Building a nanobody against a greasy helix and a proline-rich loop

How does a binder hold a surface that is half oily helix and half stiff, proline-rich loop? The oily part rewards side chains that fill space and shed water. The loop has little to grip except proline rings and its own backbone, and acidic residues are scattered through both. The target here is a bacterial CBS domain-containing protein, and the binder is a nanobody. Every structure and every verdict below is a prediction model's opinion of the interface, computed and never tested at the bench.

Target sequence: MKSRTVDSIMLPCPENLPLTPSVASGEKIVRAVELMIGHNLDRIAVIRDRRAIGMVRLEEAFKELGLEMPVPGNPE
Starting nanobody: QVQLQESGGGLVQAGGSLRLSCAASGTTAEILIMGWYRQAPGKEREFVATISIRGGTKYADSVKGRFTISRDNAKNTVYLQMNSLKPEDTAVYYCAVLLFSEDLEQYWGQGTQVTVSS

A model of the two together, with the target as the first chain:
Amino acid sequence: MKSRTVDSIMLPCPENLPLTPSVASGEKIVRAVELMIGHNLDRIAVIRDRRAIGMVRLEEAFKELGLEMPVPGNPE
Amino acid sequence: QVQLQESGGGLVQAGGSLRLSCAASGTTAEILIMGWYRQAPGKEREFVATISIRGGTKYADSVKGRFTISRDNAKNTVYLQMNSLKPEDTAVYYCAVLLFSEDLEQYWGQGTQVTVSS
Repeated sequence: MKSRTVDSIMLPCPENLPLTPSVASGEKIVRAVELMIGHNLDRIAVIRDRRAIGMVRLEEAFKELGLEMPVPGNPE
Repeated sequence: QVQLQESGGGLVQAGGSLRLSCAASGTTAEILIMGWYRQAPGKEREFVATISIRGGTKYADSVKGRFTISRDNAKNTVYLQMNSLKPEDTAVYYCAVLLFSEDLEQYWGQGTQVTVSS
């Protein structure tokens, strides 16, 4: 349960990462996946106190959740 | 409760075409990804193609340029147009979906046989 939040798999935030959309620190990984797929993104910012403290990659989220599907890409 | 109904498989000569369909029912949840995997006898199941709810696609290198994945969100149906079929494409093709309700759920179909004769 506790290992299922974005904090457990987040990586250092790159300088140019868009802050919208984002997920809050402590948010569930499944919510981050929903947002990334829904916005056709391969990564999403993790926010605490209105600041980016990290990012989550879609591939790492799928791995953590045990999903076997490859992450989808942009349109061919 | 969630059910995936595959159709469109069969026997075809090399160079031919088939169109697979898979309809998802038994859920009102958003289907984020629909896709196709295949398994030949004695081999592990392998990825073929996926399409996201926004239309993003990914293909295995072995099928790029020959297969096209598409989806109809109103019908919760995914399609795989398979052209220029080769004997190496012979396999059971499985529909798979990733849906979101309160959590992410992954479901698999029972499979449809595709046989490509030389």

Numbering simply runs along each chain as shown, not by an antibody scheme. On the target, V30, V33, I37, F62 and L65 form the oily helical part, with E34 among them. The loop runs from G66 to E76 and includes P70, P72 and P75. N40 sits in a separate loop. The starting nanobody is the first current lead, and each mutant is compared with the lead of its moment.

Problem: S52 in the binder's CDR2 packs on target P72. What happens with the replacement S52→T, which adds one methyl group?

Solution: It is predicted to be harmless, with no real change, so the current lead stays. T52 keeps P72 and also reaches I37, while R54 of the binder loses its packing on H39. The extra methyl probably adds too little oily contact to matter.

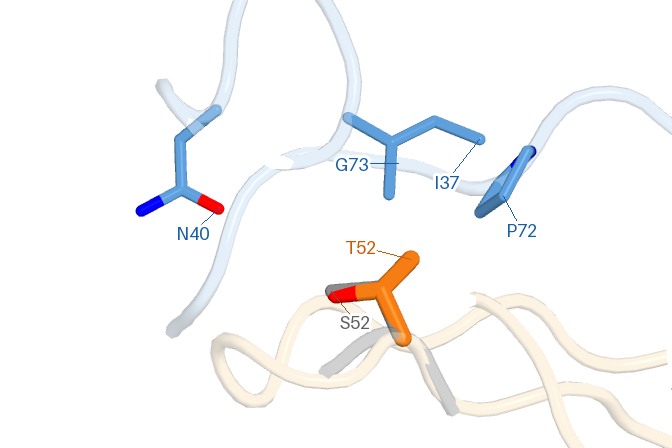
Close-up of S52→T, with the old side chain in gray, the new one in orange and target residues I37, N40, P72 and G73 in blue. The close-ups each come from a single predicted structure, whose polar contacts are dashed; a bond that most other predictions lack is treated as absent in the text.

Problem: T50, also in CDR2, makes only slight contact with target P70 and P72. Can a long, charged side chain do more here, as in T50→K?

Solution: Predicted affinity is lower, and the current lead is kept. The model finds no placement for K50 that it trusts, so there are no new contacts to read. Perhaps the added length and charge fit poorly where a small residue sat.

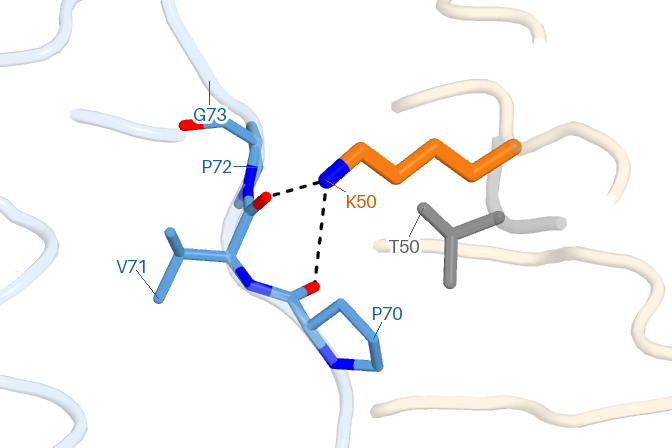
Close-up of T50→K beside target residues P70, V71, P72 and G73.

Problem: G55 in CDR2 brushes target P75, and Q106 in CDR3 makes a side-chain hydrogen bond to the backbone of E68. What does the double mutant G55→W + Q106→R do?

Solution: It is predicted to destabilize the complex strongly, and the lead does not change. Neither new side chain gets a dependable position. A bulky tryptophan in place of glycine may simply lack room, but the pair was tried together, so the blame can't be divided.

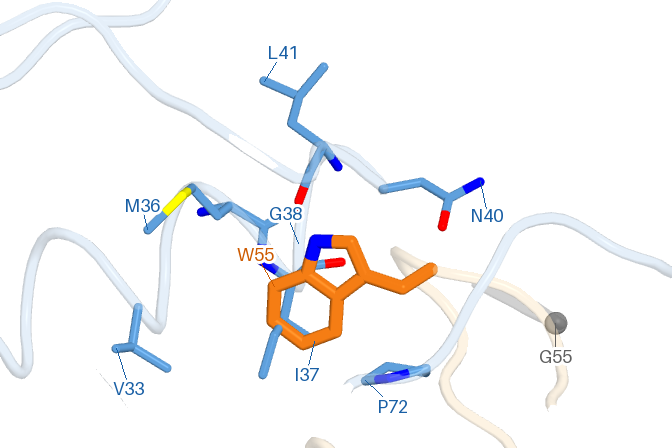
Close-up of G55→W, the variant laid onto the earlier design's pose, with target residues V33, M36, I37, G38, N40, L41 and P72.

Problem: I33 in CDR1 packs on target I37, F62, M69 and P72, while L98 in CDR3 packs on F62, L67 and M69. Does this oily core accept I33→Y + L98→V, one side chain larger and the other smaller?

Solution: The mutant is predicted to weaken binding by a wide margin, leaving the current lead in place. The model offers no reliable pose for either residue. A likely reason is size: the two changes disturb how the core is filled, though which matters more is unknown.

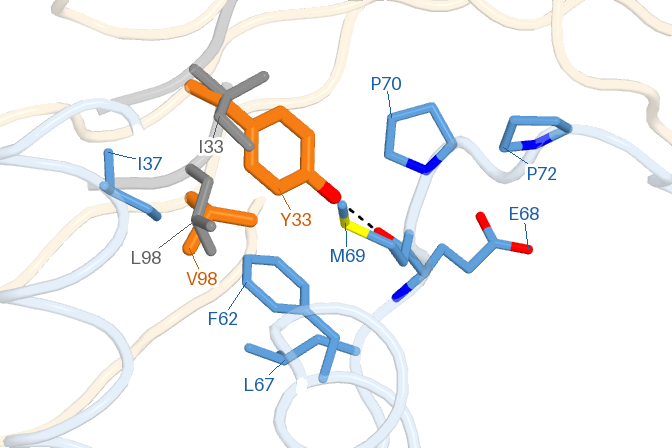
Close-up of I33→Y + L98→V with target residues I37, F62, L67, E68, M69, P70 and P72.

Problem: G56 in CDR2 lightly touches target P72, G73, N74 and P75, and L98 still packs on F62, L67 and M69. What if both become charged, as in G56→D + L98→K?

Solution: The pair is predicted to be very harmful, and the lead stands. Again the model commits to no pose. Lysine's charge is probably a poor match for the oily surface that L98 covers, but the aspartate came along with it and may share the cost.

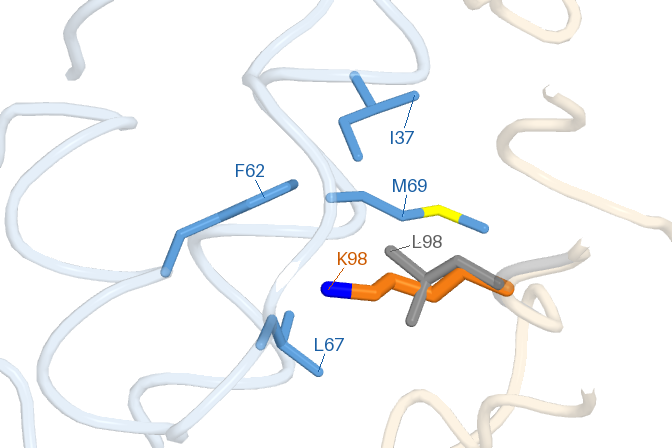
Close-up of L98→K, the variant laid onto the earlier design's pose, with target residues I37, F62, L67 and M69.

Problem: R54 in CDR2 packs on target G38, H39 and N40 and makes a side-chain hydrogen bond to the backbone of G38. Its neighbor G55 only grazes P75. How does the mutant R54→P + G55→L behave?

Solution: It is predicted to destabilize the complex, and the current lead carries on unchanged. No trustworthy placement emerges for either replacement. Proline cannot supply arginine's side-chain hydrogen bond, which may explain part of the loss; the share owed to L55 stays open.

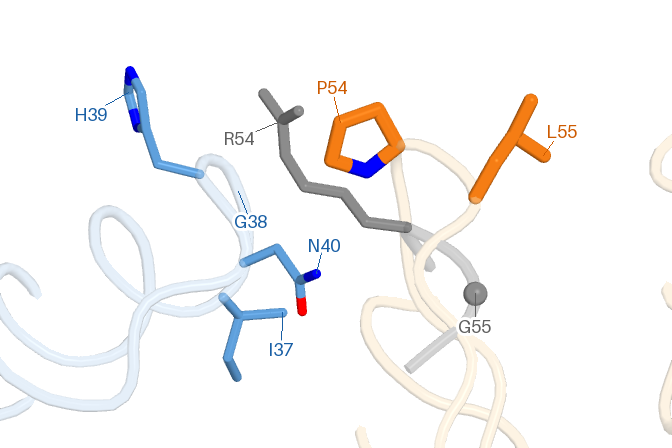
Close-up of R54→P + G55→L beside target residues I37, G38, H39 and N40.

Problem: G56 has no side chain to offer the nearby target residues P72, G73, N74 and P75. F100 in CDR3 packs on E34. What does G56→R + F100→L change?

Solution: Predicted affinity is higher, so this mutant becomes the current lead and both replacements are carried forward. R56 packs on N40, P72 and G73 and hydrogen-bonds to the backbone of N40, while L100 still packs on E34. The binder's Y37, a framework residue, loses its hydrogen bonds to the backbone of E68 and M69. The arginine's added reach is a plausible source of the gain, but the two replacements were never separated.

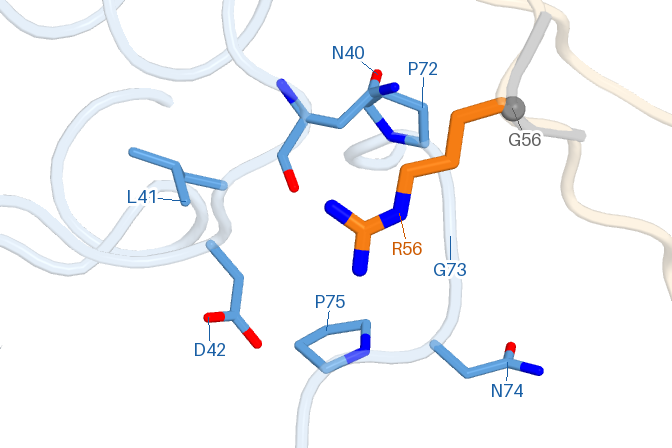
Close-up of G56→R with target residues N40, L41, D42, P72, G73, N74 and P75.

Problem: L100 now packs on target E34. Is a longer, more flexible oily chain any different, as in L100→M?

Solution: The replacement is predicted to be harmless, and the lead remains as it was. M100 keeps E34 and adds V30, but R56 loses its hydrogen bond to N40 and Q106 no longer packs on E68. Leucine and methionine are both oily and similar in size, which fits so small a difference.

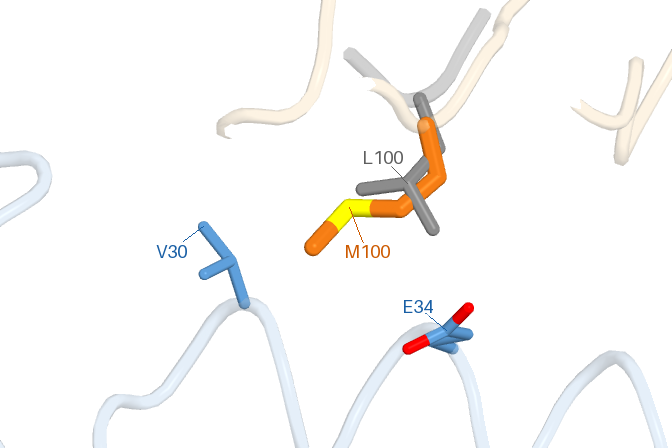
Close-up of L100→M with target residues V30 and E34.

Problem: R56 packs on target N40, P72 and G73 and hydrogen-bonds to the backbone of N40; L100 packs on E34. Can R56→H + L100→I replace them?

Solution: Predicted binding strength barely moves, and the current lead is retained. H56 keeps only N40, whereas I100 holds E34 and adds V30. The shorter histidine reaches less, and the extra oily contact may offset that, though the pair can't show it.

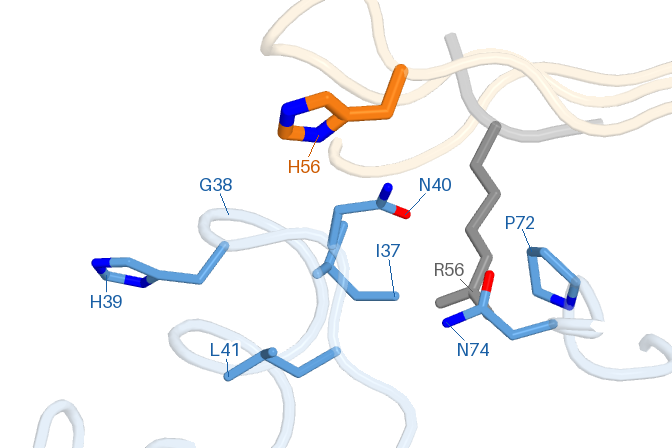
Close-up of R56→H beside target residues I37, G38, H39, N40, L41, P72 and N74.

Problem: G35 in CDR1 sits lightly against target M69, and L104 in CDR3 packs on V30, V33 and L67. What follows from G35→S + L104→I?

Solution: The mutant is predicted to weaken binding severely, so nothing is carried forward. I104 keeps all three of its partners and S35 merely grazes P70. Elsewhere, I33 loses M69, K58 loses G73 and Q106 loses L67. Those losses are modest beside so large a drop, and the contacts don't say which replacement causes it.

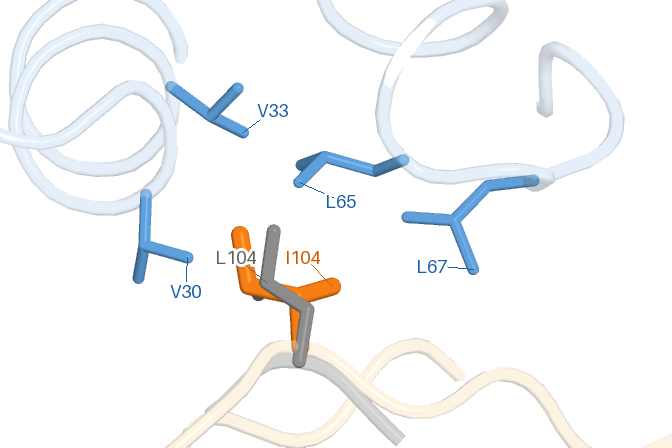
Close-up of L104→I with target residues V30, V33, L65 and L67.

Problem: I53 in CDR2 lightly meets target I37, and V97 in CDR3 lightly meets M69. Does I53→S + V97→I matter at these marginal spots?

Solution: It is predicted to be harmless, and the lead does not move. S53 and I97 make the same slight contacts as before, and only K58's packing on G73 disappears. Side chains that touch so little probably have little to lose.

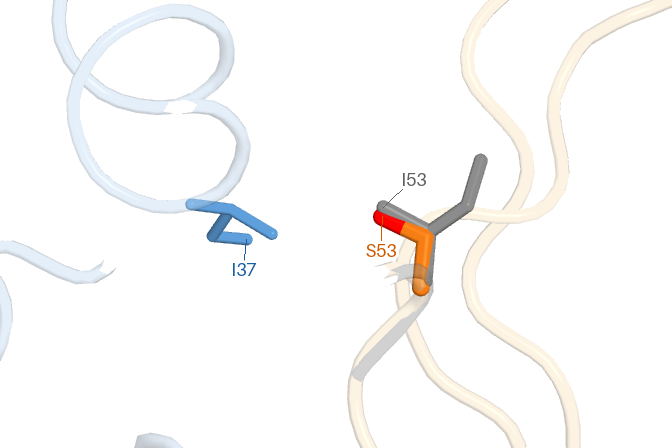
Close-up of I53→S beside target residue I37.

Problem: E30 in CDR1 lies near target E34, a pairing of like charges. I33 packs on I37, F62, M69 and P72. What does E30→Y + I33→K do?

Solution: Predicted affinity is lower, and the current lead holds. The whole pose shifts. Y30 packs on E34, I37 and G38, and R54 forms a salt bridge with D42. K33, however, keeps only M69 from its old packing, adding a hydrogen bond to the backbone of L67. Trading an oily side chain for a charged one may cost more than the new polar contacts return, but E30→Y is not tested alone.

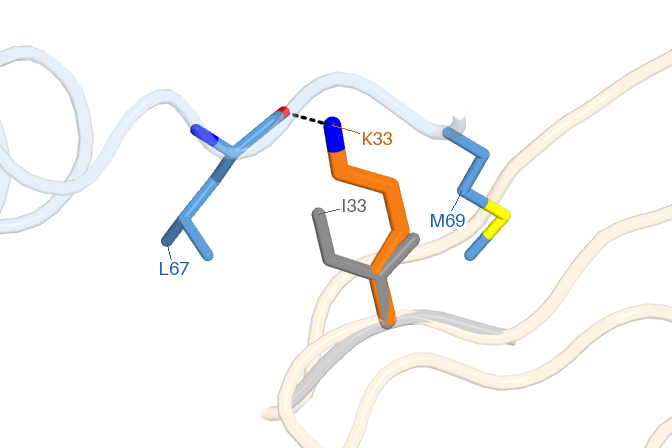
Close-up of I33→K, the old binder laid onto the new pose, with target residues L67 and M69.

Problem: K58 in CDR2 packs on target G73. Q106 packs on L67 and E68 and hydrogen-bonds to the backbone of E68 and M69. How does K58→H + Q106→Y fare?

Solution: The pair is predicted to be harmful, and the lead is unchanged. H58 only skims V71, P72 and G73. Y106 packs on E68 but makes neither backbone hydrogen bond. That lost polar grip is a reasonable suspect, with H58 a possible accomplice.

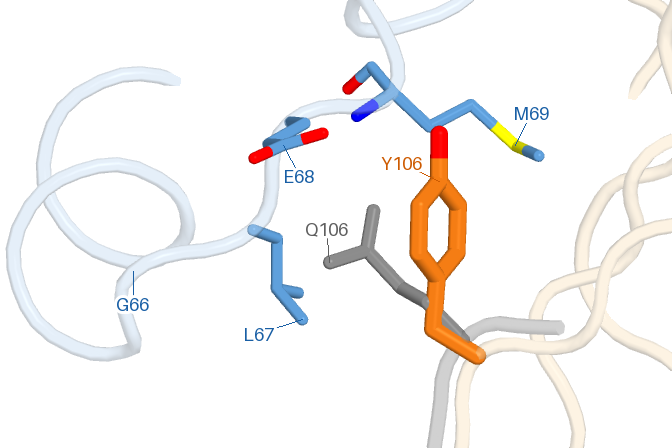
Close-up of Q106→Y with target residues G66, L67, E68 and M69.

Problem: R54 packs on target G38 and N40 and hydrogen-bonds to the backbone of G38, while L98 packs on F62 and L67. What comes of R54→Y + L98→I?

Solution: This mutant is predicted to destabilize the complex, so the current lead stays in front. Y54 packs on I37 and G38 without the hydrogen bond. I98 keeps its partners and adds M69, and Y37 regains its two backbone hydrogen bonds. Losing arginine's polar contact may outweigh these gains, though I98 could also contribute.

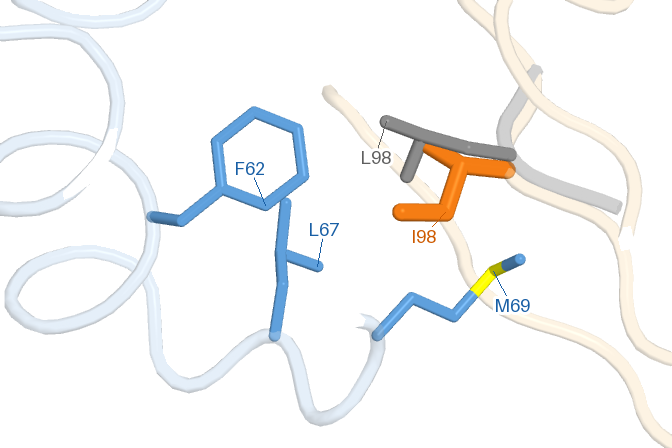
Close-up of L98→I beside target residues F62, L67 and M69.

Problem: R54 is now replaced alone, with its charge reversed. What does R54→E do to the contacts with target G38 and N40?

Solution: It is predicted to weaken binding, and the lead is kept. E54 still packs on G38 and N40, but the hydrogen bond to G38's backbone is gone, as are R56's to N40 and K58's packing on G73. Since the packing survives, the lost hydrogen bond or the reversed charge is the likelier cause.

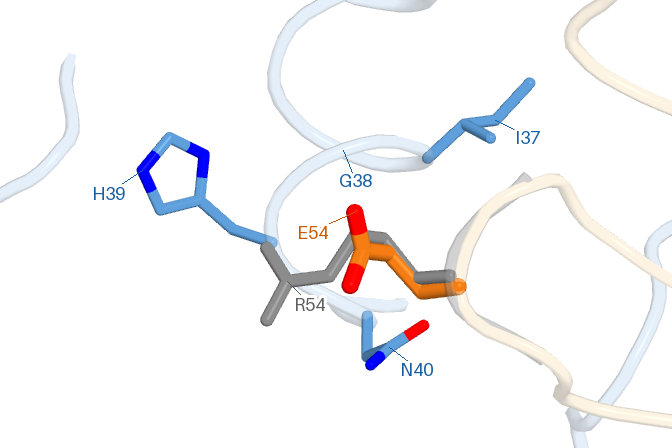
Close-up of R54→E with target residues I37, G38, H39 and N40.

Problem: L98 packs on target F62 and L67; L104 packs on V30, V33 and L67. Can an aromatic ring and a more polar one serve instead, as in L98→F + L104→H?

Solution: Predicted affinity is far lower, and the current lead survives intact. F98 gains contacts, touching V33, F62, L67 and M69, but H104 keeps only V30. Histidine's polarity suits this oily patch poorly, which may explain much of the drop, although F98 is not cleared.

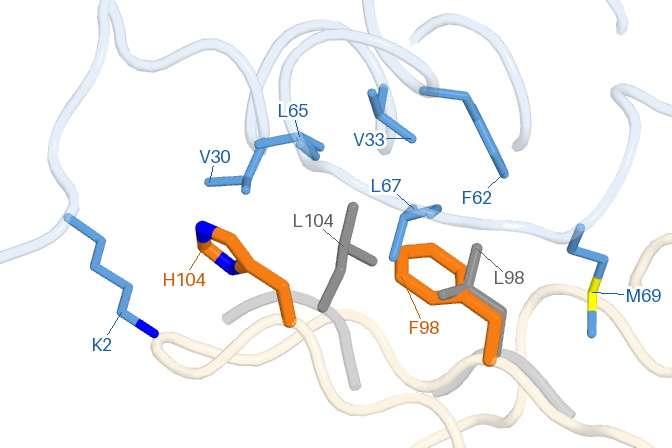
Close-up of L98→F + L104→H with target residues K2, V30, V33, F62, L65, L67 and M69.

Problem: Q106 packs on target L67 and E68 and hydrogen-bonds to the backbone of E68 and M69. What if its amide becomes an acid of nearly the same size, Q106→E?

Solution: The replacement is predicted to strengthen binding greatly. It becomes the current lead, joining R56 and L100. E106 keeps both backbone hydrogen bonds and its packing, and adds M69, while R56 gives up its hydrogen bond to N40. The acid may strengthen the polar contact with the backbone, yet E68 is acidic too, and the contacts alone don't account for so large a gain.

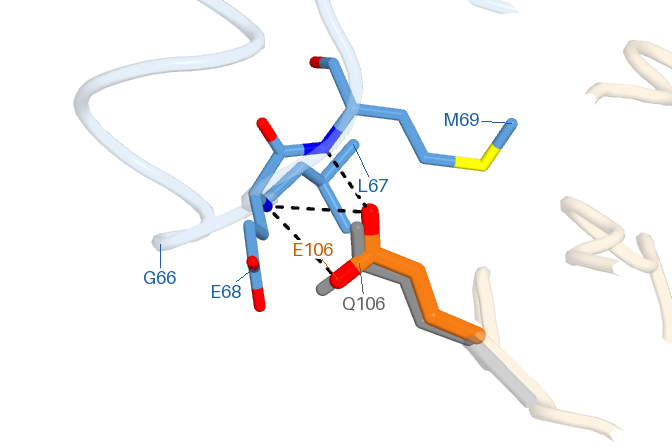
Close-up of Q106→E beside target residues G66, L67, E68 and M69.

Problem: L104 packs on target V30 and V33. With G35 left alone, what does L104→I do by itself?

Solution: It is predicted to be very harmful, and the current lead stays. I104 keeps V30 and V33 and even adds L67, but E106 loses its packing on L67 and M69. Isoleucine is as oily as leucine and the same size, so shape is the likely difference; the contacts show only part of the story.

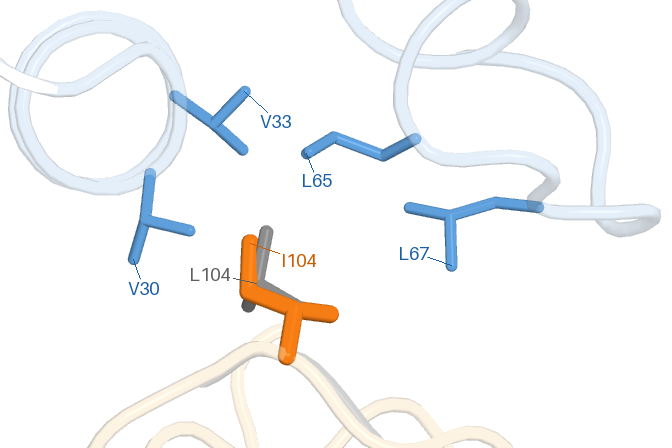
Close-up of L104→I with target residues V30, V33, L65 and L67.

The overall best is therefore the starting nanobody with G56→R + F100→L + Q106→E, and its predicted affinity is far higher than the start's.

Final design: QVQLQESGGGLVQAGGSLRLSCAASGTTAEILIMGWYRQAPGKEREFVATISIRGRTKYADSVKGRFTISRDNAKNTVYLQMNSLKPEDTAVYYCAVLLLSEDLEEYWGQGTQVTVSS

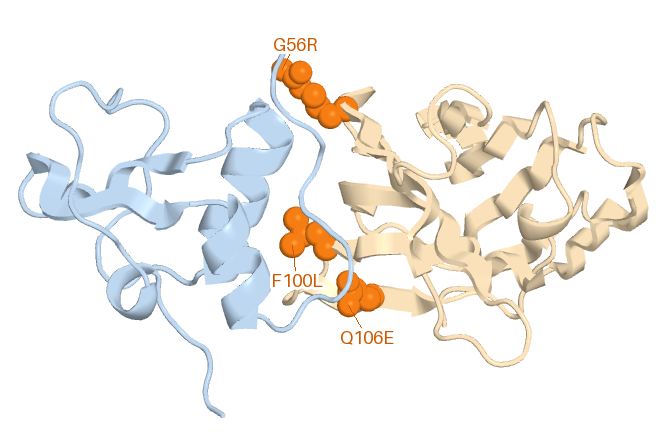
The whole final complex, target in pale blue and binder in pale orange, with the side chains that differ from the start as orange spheres.

What does this target want from a binder? The predictions favor an oily core. Leucine at 104, against V30 and V33, is the clearest case, since even isoleucine alone is costly. I33 and L98 cover I37, F62, L67 and M69, and every mutant that alters either one does worse, though always with a second replacement. Position 100, beside E34, is more forgiving: leucine, methionine and probably isoleucine serve about equally.

Along the loop, the predictions favor a side chain at 106 that hydrogen-bonds to the backbone of E68 and M69. Glutamate is best; arginine and tyrosine appear only in poorer pairs. Arginine at 54 is also worth keeping near G38 and N40, because glutamate alone weakens predicted binding and the pairs with proline or tyrosine also lose. The final model shows its packing but not its earlier hydrogen bond, so the exact reason is unsettled. Arginine at 56 arrived with a gain, but its own share is unknown, and histidine may do as well.

What should be avoided? The predictions speak against lysine at 50, and against polar or charged residues in the oily core, with the doubt that paired changes leave. Bulk at 55 looks risky for the same reason. Small changes at 52, 53 and 97 matter little.